User: The target is a PH domain-containing protein: MTEQDREKWMARFQVRLAMQPGVDRTVVLRAVKDVAGHCAVTGEHPRAAFGDPDAYAVRAAARLVPADRAARAERHGKVRDAIDSVRKKAGDLSGL

The starting antibody Fv, numbered sequentially along each chain, is: VH: QVQLVQSGAEVKKPGASVKVSCKASGYDSDDYVIHWVRQAPGQGLEWMGNIFPPFDLENYAEKFKNRVTMTRDTSISTAYMELSRLRSDDTAVYYCARNGDTPSLQYWGQGTLVTVSS VL: DIVMTQSPLSLPVTPGEPASISCRSSQNLDQKYEYNQLEWYLQKPGQSPQLLIYKVSNRASGVPDRFSGSGSGTDFTLKISRVEAEDVGVYYCFQRLDNILTFGQGTKVEIK

This is the structural model for those sequences.
């Protein structure tokens, strides 16, 4: 009973998280792993630790999506700066 | 042997902010929940909030949610609690506490006295 | 928020006699989960709090067996079968349910 109840909580959390805007599969898989890992360490039922799975999924998405977006934006900026540097160097050489 | 060592006592004026630190030492990891609990002189324990390792999500008691910020810096194993717009009734000892292998508050810091007076 | 109400708030005791502290929750703490997250903490004079009982009735490491916890639903009890001088301090019940964490007001146990 309690193992099925834990599995029900996890399944509902996972589904609700996946439905949130901007959440992709890799975010879901990591979030499920982190939540399950905490419960494995403490032995605590996830409802006792995290409360309602739907509400927790909404909060988790709000934290994870902005961070993931920020990381992507930073990587794209670094790639763009690198491309611009190469273009500048190539232009200098071709001006000969 | 987990130890929680808190920053020193502080004296503040009403309207100011205070930021208390809690540094974990020993062979601790950053996978544990950090709670903040305060105790006014002659009064009982009052849970203020915690910060969870999954996603660093804060949970604040309703009384404090508009004035408290809980954060952590995992690179130095340190948690922080900042309380703003201080009032005289915020004078208290502020404790950090951490779970062990159960959700219970197994490890406690030594407490930090914050005195708010004009 | 869940309110945890302790009774009595002050408990003068004679060494060697039993003591009993009641804790009542404003909400039922029994869920269809395998455990209640009801705990007891002791704060001795001049010290940080220490964990005494977790999951209603489990003694923390190093806690003497004269301490026992019991209860379910809304009503919980901590018993000390034979009070010793070192047991003086303030006892707090504490609950965790759905990210809501609350201490009781405390019960001061002192030698009369």
């Amino acid at each position: 009973m309690t193992e099925q109840d834990r599995e029900k909580w996890m399944a509902r959390f996972q589904v609700r998280l996946a439905m949130q805007p901007g959440v992709d599969r890799t975010v879901v898989l990591r979030a499920v792993k982190d939540v399950a890992g905490h419960c494995a360490v403490t032995g605590e039922h996830p409802r006792a630790a995290f409360g309602d799975p739907d509400a927790y999924a909404v909060r988790a998405a709000a934290r994870l999506v902005p961070a993931d977006r920020a990381a992507r934006a930073e990587r794209h900026g670094k790639v763009r700066d690198a491309i611009d540097s190469v273009r500048k160097k190539a232009g200098d050489l071709s001006g000969l | 042997q987990v130890q929680l060592v808190q920053s020193g006592a502080e004296v503040k004026k009403p309207g100011a902010s205070v930021k208390v630190s809690c540094k974990a030492s020993g062979y601790d990891s950053d996978d544990y929940v950090i709670h903040w609990v305060r105790q006014a002189p002659g009064q009982g324990l009052e849970w203020m909030g915690n910060i969870f390792p999954p996603f660093d999500l804060e949970n604040y008691a309703e009384k404090f949610k508009n004035r408290v910020t809980m954060t952590r810096d995992t690179s130095i194993s340190t948690a922080y609690m900042e309380l703003s717009r201080l009032r005289s009734d915020d004078t208290a000892v502020y404790y950090c506490a951490r779970n062990g292998d159960t959700p219970s508050l197994q490890y406690w810091g030594q407490g930090t006295l914050v005195t708010v007076s004009s | 928020d869940i309110v945890m109400t302790q009774s009595p708030l002050s408990l003068p005791v004679t060494p060697g006699e039993p003591a009993s502290i009641s804790c009542r929750s404003s909400q039922n703490l029994d869920q269809k989960y395998e455990y209640n997250q009801l705990e007891w903490y002791l704060q001795k004079p001049g010290q940080s709090p220490q964990l005494l009982i977790y999951k209603v009735s489990n003694r923390a490491s190093g806690v003497p067996d004269r301490f026992s916890g019991s209860g379910s639903g809304t009503d919980f009890t901590l018993k000390i079968s034979r009070v010793e001088a070192e047991d003086v301090g303030v006892y707090y019940c504490f609950q965790r349910l759905d990210n809501i964490l609350t201490f009781g007001q405390g019960t001061k146990v002192e030698i009369k």

All structures and outcomes here come from modelling and have not been checked by experiment.

What does VH P54R do? This CDR-H2 proline rests against target D34, H38 and F50.

Advisor: Predicted binding is weaker, and the mutant has no reliable pose. A long, charged arginine probably fits poorly where a compact ring sat, and it also gives up proline's restraint on the loop.

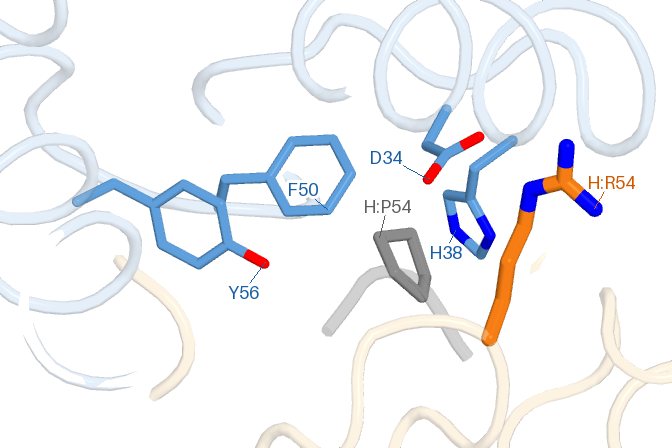
VH P54R beside target D34, H38, F50 and Y56, with the old side chain gray, the new one orange and the target blue. Here and below, any dashes link polar atoms that lie close in one sampled model; the text follows the consensus of the predictions, so the two can differ.

User: VH L57, in the same loop, lies against target Y56, R59, A60 and R63. What about L57V?

Advisor: The predicted effect is negative. Its contacts are uncertain, but valine may be too short to cover this stretch of helix.

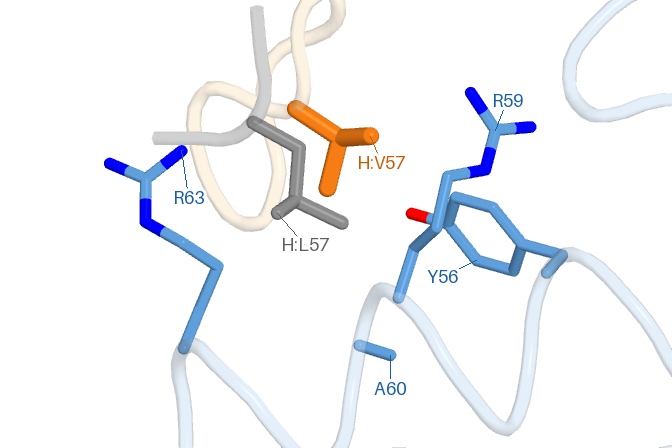
VH L57V with target Y56, R59, A60 and R63.

User: And VH F55V? The phenylalanine nestles among target F13, A31, V35, Y56, A60, R63 and L64, with its backbone hydrogen-bonded to R63.

Advisor: This is expected to be a much weaker binder, with no dependable placement on the target. Valine likely leaves much of that largely hydrophobic pocket empty.

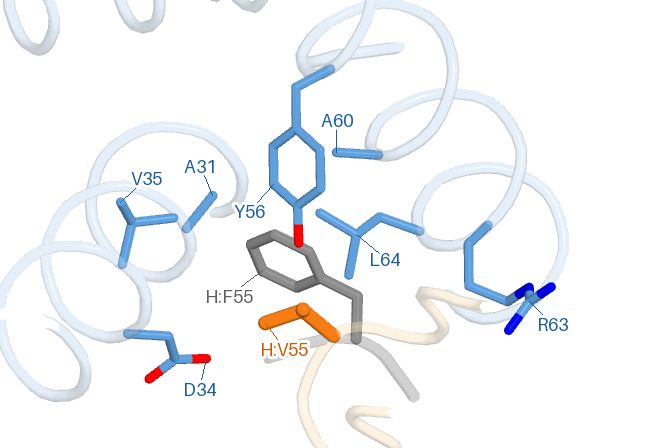
VH F55V amid target A31, V35, Y56, A60 and L64.

User: What if VH L57F puts a ring against the target's Y56 to R63 stretch?

Advisor: It is predicted to weaken binding, and the pose is unresolved. Since both valine and phenylalanine fall short, leucine's particular size and shape seem to matter.

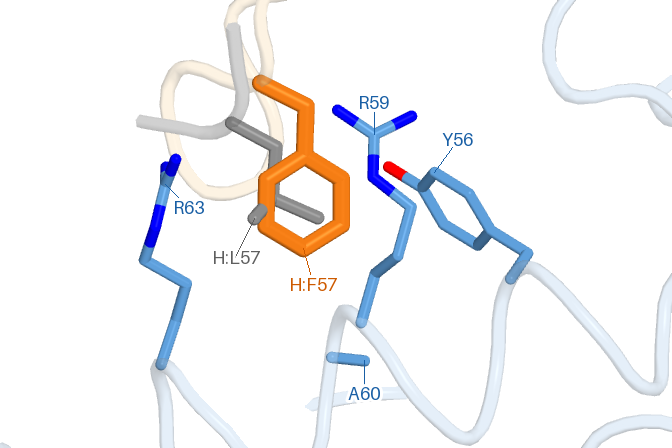
VH L57F beside target Y56, R59, A60 and R63.

User: In CDR-L1, VL Y33 leans on target D5 and R47. How does Y33N fare?

Advisor: Predicted binding is essentially unchanged, so the substitution is not kept. Asparagine only grazes target M1 and R47, while VH F55 picks up target D34. The tyrosine's contacts apparently contribute little.

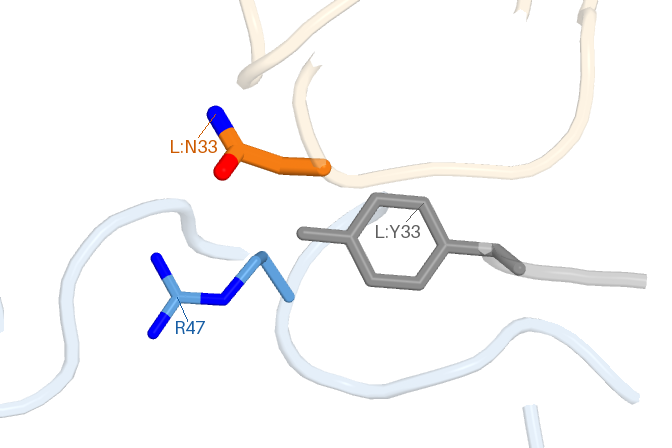
VL Y33N near target R47.

User: What about VH L57D, given that the leucine touches target R59 and R63?

Advisor: It is predicted to be very harmful, and no trustworthy pose emerges. Leucine probably covers the nonpolar stems of those arginines along with target Y56 and A60, a poor setting for a short, charged side chain.

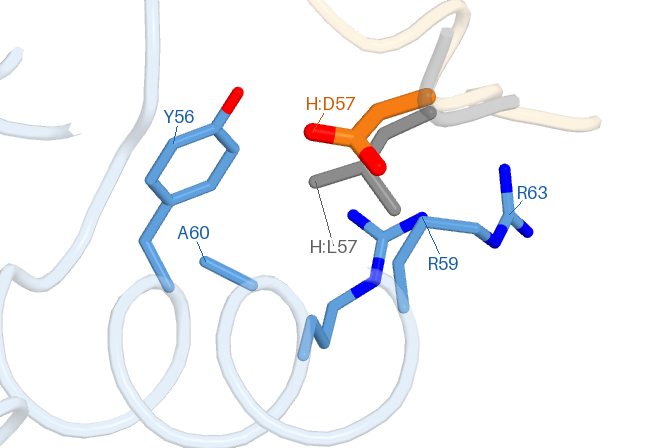
VH L57D with target Y56, R59, A60 and R63.

User: How about VH F52Y/D101W? F52 contacts target H38, A49 and F50, while D101 in CDR-H3 just brushes target V41 and T42.

Advisor: Predicted binding is far weaker, with the complex poorly defined. Both substitutions add bulk and could crowd the interface, but their effects cannot be separated.

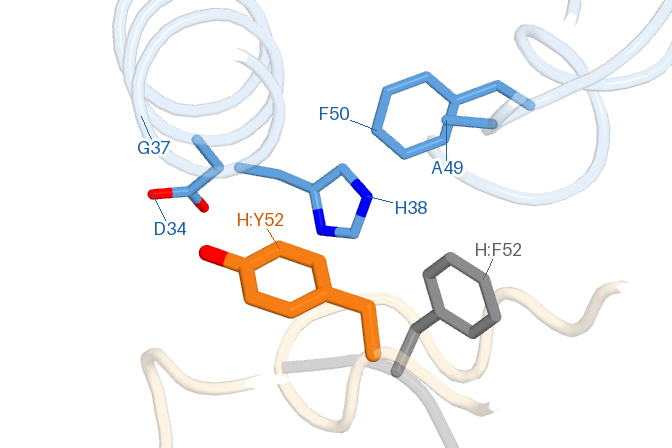
VH F52Y near target H38, A49 and F50.

User: VL N99, in CDR-L3, sits against target F50 and hydrogen-bonds to its backbone. What does N99Q do?

Advisor: It is predicted to strengthen binding greatly, and this mutant becomes the best design so far. Glutamine touches target F50 and G51, and the hydrogen bond moves to the G51 backbone. The extra methylene probably lets the amide lie more comfortably along this surface.

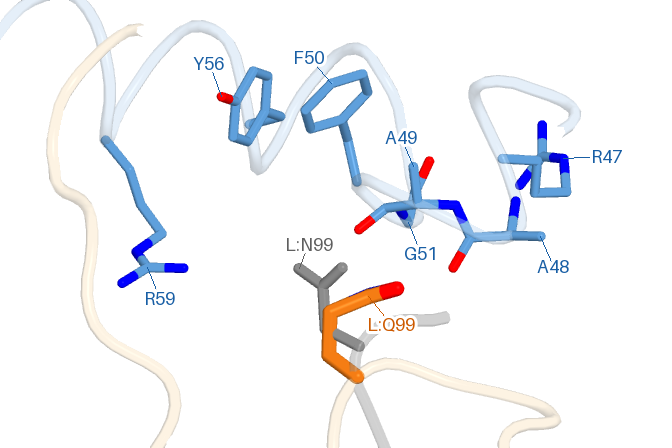
VL N99Q beside target A49, F50 and G51.

User: With VL Q99 in place, what about VH F52P/T102G? F52 meets target H38, A49 and F50, and T102 skims target T42.

Advisor: Predicted binding is stronger, so both substitutions join the best design so far. P52 touches only target F50, and G102 still skims T42. VH D31 gains contact with target V41, and VH P54 with H38. VH N59 trades its hydrogen bond to target R59 for one to the A49 backbone, while VL Q99 loses its bond to G51. Smaller residues may let the loops settle differently, though neither substitution can be credited alone.

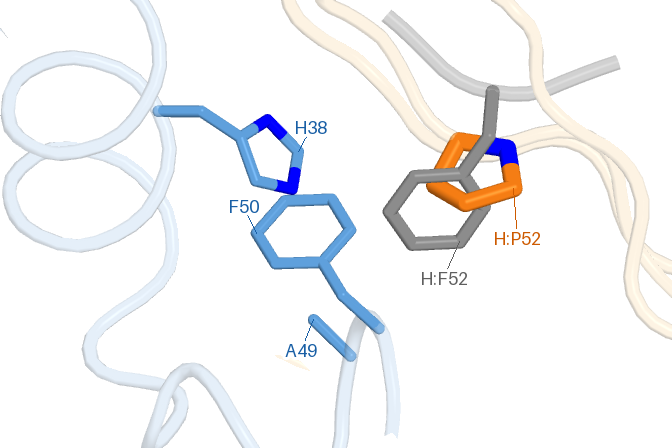
VH F52P with target H38, A49 and F50.

User: What happens with VH P52A/VL R96Q? The proline touches target F50, and the arginine forms a salt bridge with target E44.

Advisor: The predicted effect is strongly negative, leaving no credible pose. Glutamine cannot supply the charge pairing, and alanine may loosen CDR-H2. Either or both could be responsible.

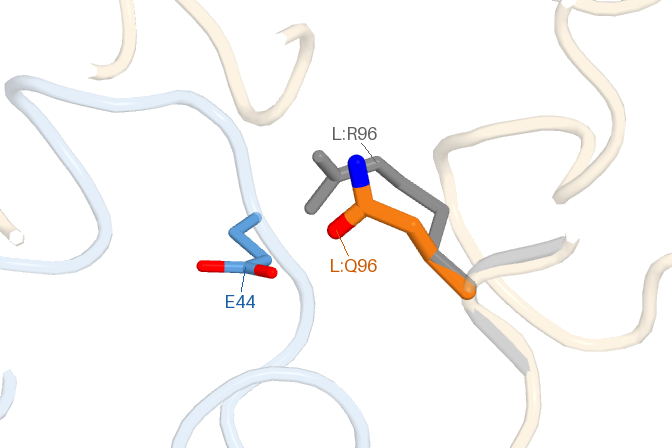
VL R96Q near target E44.

User: And VH F55L? In the best design so far, F55 contacts target A31, V35, Y56, A60 and L64, with a backbone hydrogen bond to R63.

Advisor: It is predicted to be harmless but no improvement, so F55 stays. Leucine keeps target Y56, A60, L64 and the hydrogen bond but loses A31 and V35, while the VH P53 backbone gains a hydrogen bond to target H38. Set beside the earlier valine mutant, this suggests that the pocket needs hydrophobic reach more than an aromatic ring.

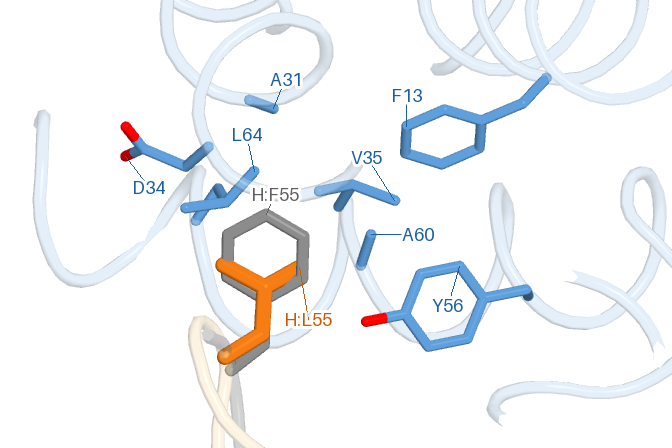
VH F55L among target A31, V35, Y56, A60 and L64.

User: VH Y32, in CDR-H1, has no lasting contact with the target. Does Y32F matter?

Advisor: The predicted effect is neutral, and the tyrosine is retained. Phenylalanine makes no stable contact either, so the hydroxyl seems dispensable.

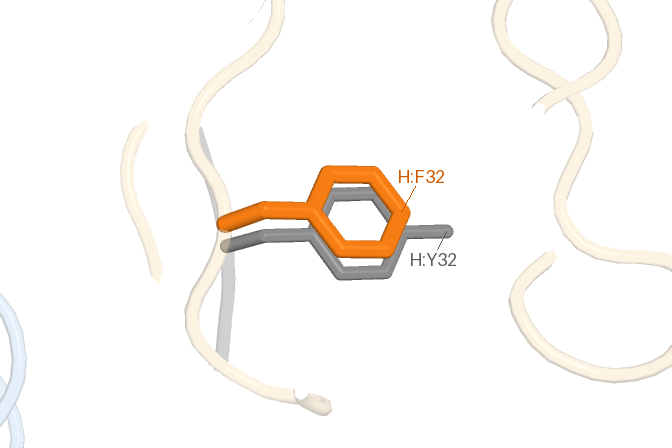
VH Y32F, with no target residue close enough to draw.

User: What about VH D56E, where the aspartate now only brushes target R63?

Advisor: This mutant is expected to be a weaker binder. The E56 backbone hydrogen-bonds to target R63, and contact with target D34 passes from VH P54 to F55. The loop may shift unfavorably, but these contacts do not clearly explain the loss.

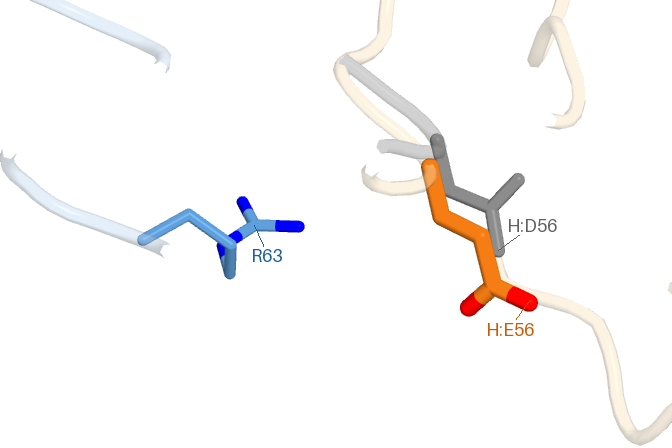
VH D56E beside target R63.

User: VH G102 makes glancing contact with target T42. How does G102E compare?

Advisor: Predicted binding stays about the same, so glycine remains. Glutamate also just grazes T42, and VH F55 adds target D34. There appears to be room here for a side chain, with little for it to grip.

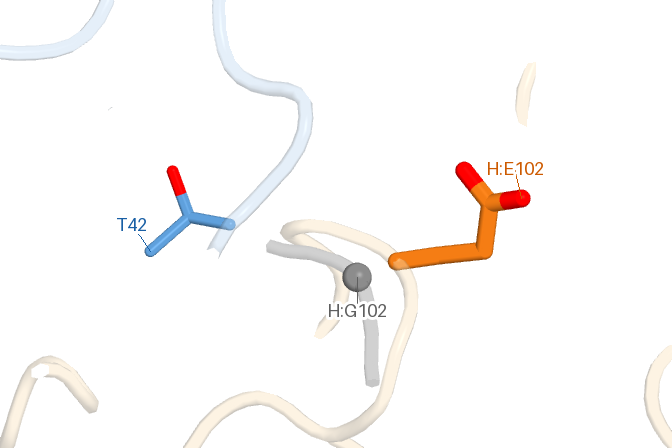
VH G102E near target T42.

User: What does VH P53L do? That proline rests on target H38.

Advisor: It is predicted to weaken binding. Leucine leaves H38 for target F50 and Y56, and VH F55 gains target D34. The new packing probably fails to make up for losing the H38 contact and proline's hold on the loop shape.

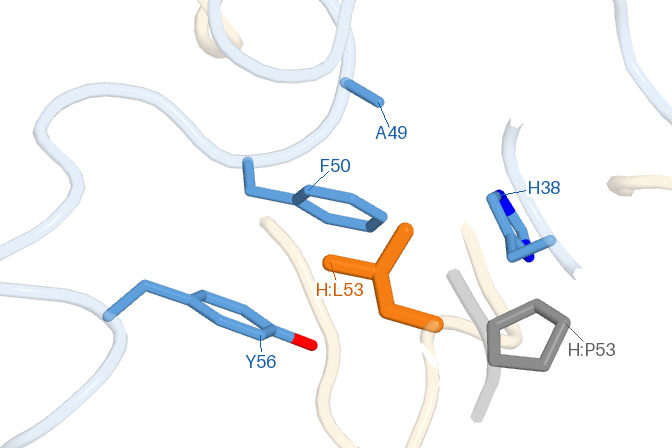
VH P53L with target H38, A49, F50 and Y56.

User: Which design is best overall, and what does this target want from a binder?

Advisor: The best carries VH F52P/T102G and VL N99Q, and its predicted binding is much stronger than at the start. Its sequence is: VH: QVQLVQSGAEVKKPGASVKVSCKASGYDSDDYVIHWVRQAPGQGLEWMGNIPPPFDLENYAEKFKNRVTMTRDTSISTAYMELSRLRSDDTAVYYCARNGDGPSLQYWGQGTLVTVSS VL: DIVMTQSPLSLPVTPGEPASISCRSSQNLDQKYEYNQLEWYLQKPGQSPQLLIYKVSNRASGVPDRFSGSGSGTDFTLKISRVEAEDVGVYYCFQRLDQILTFGQGTKVEIK

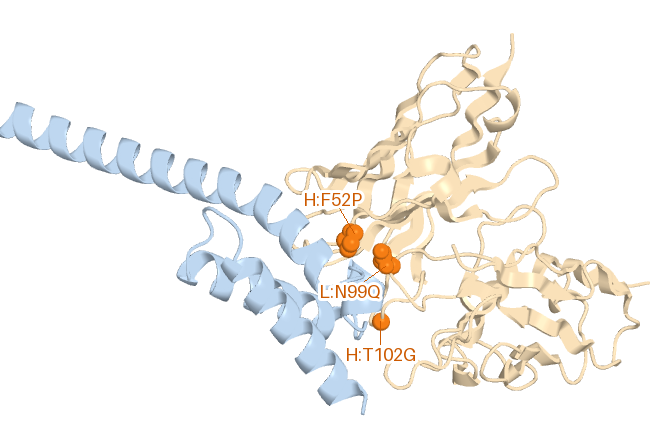
The final complex, with the target pale blue, the binder pale orange and the changed side chains as orange spheres.

The predictions favor an interface built around CDR-H2. VH 55 needs a sizeable hydrophobe, phenylalanine or leucine, in the pocket by target Y56, A60 and L64. VH 57 does best as leucine against the target's Y56 to R63 stretch. Prolines at VH 52, 53 and 54 suit the surface around target H38 and F50, although P52 is only assessed alongside other substitutions.

In VL, the predictions favor glutamine at 99 beside target F50 and G51, the clearest gain from a single substitution. R96 looks worth keeping for its salt bridge to target E44, though its role is not isolated. VL 33, VH 32 and VH 102 tolerate the substitutions tried.

The modelled results argue against valine at VH 55, against valine, phenylalanine or aspartate at VH 57, and against larger side chains at VH 53, 54 and 56. They also disfavor the pairs VH F52Y/D101W and VH P52A/VL R96Q.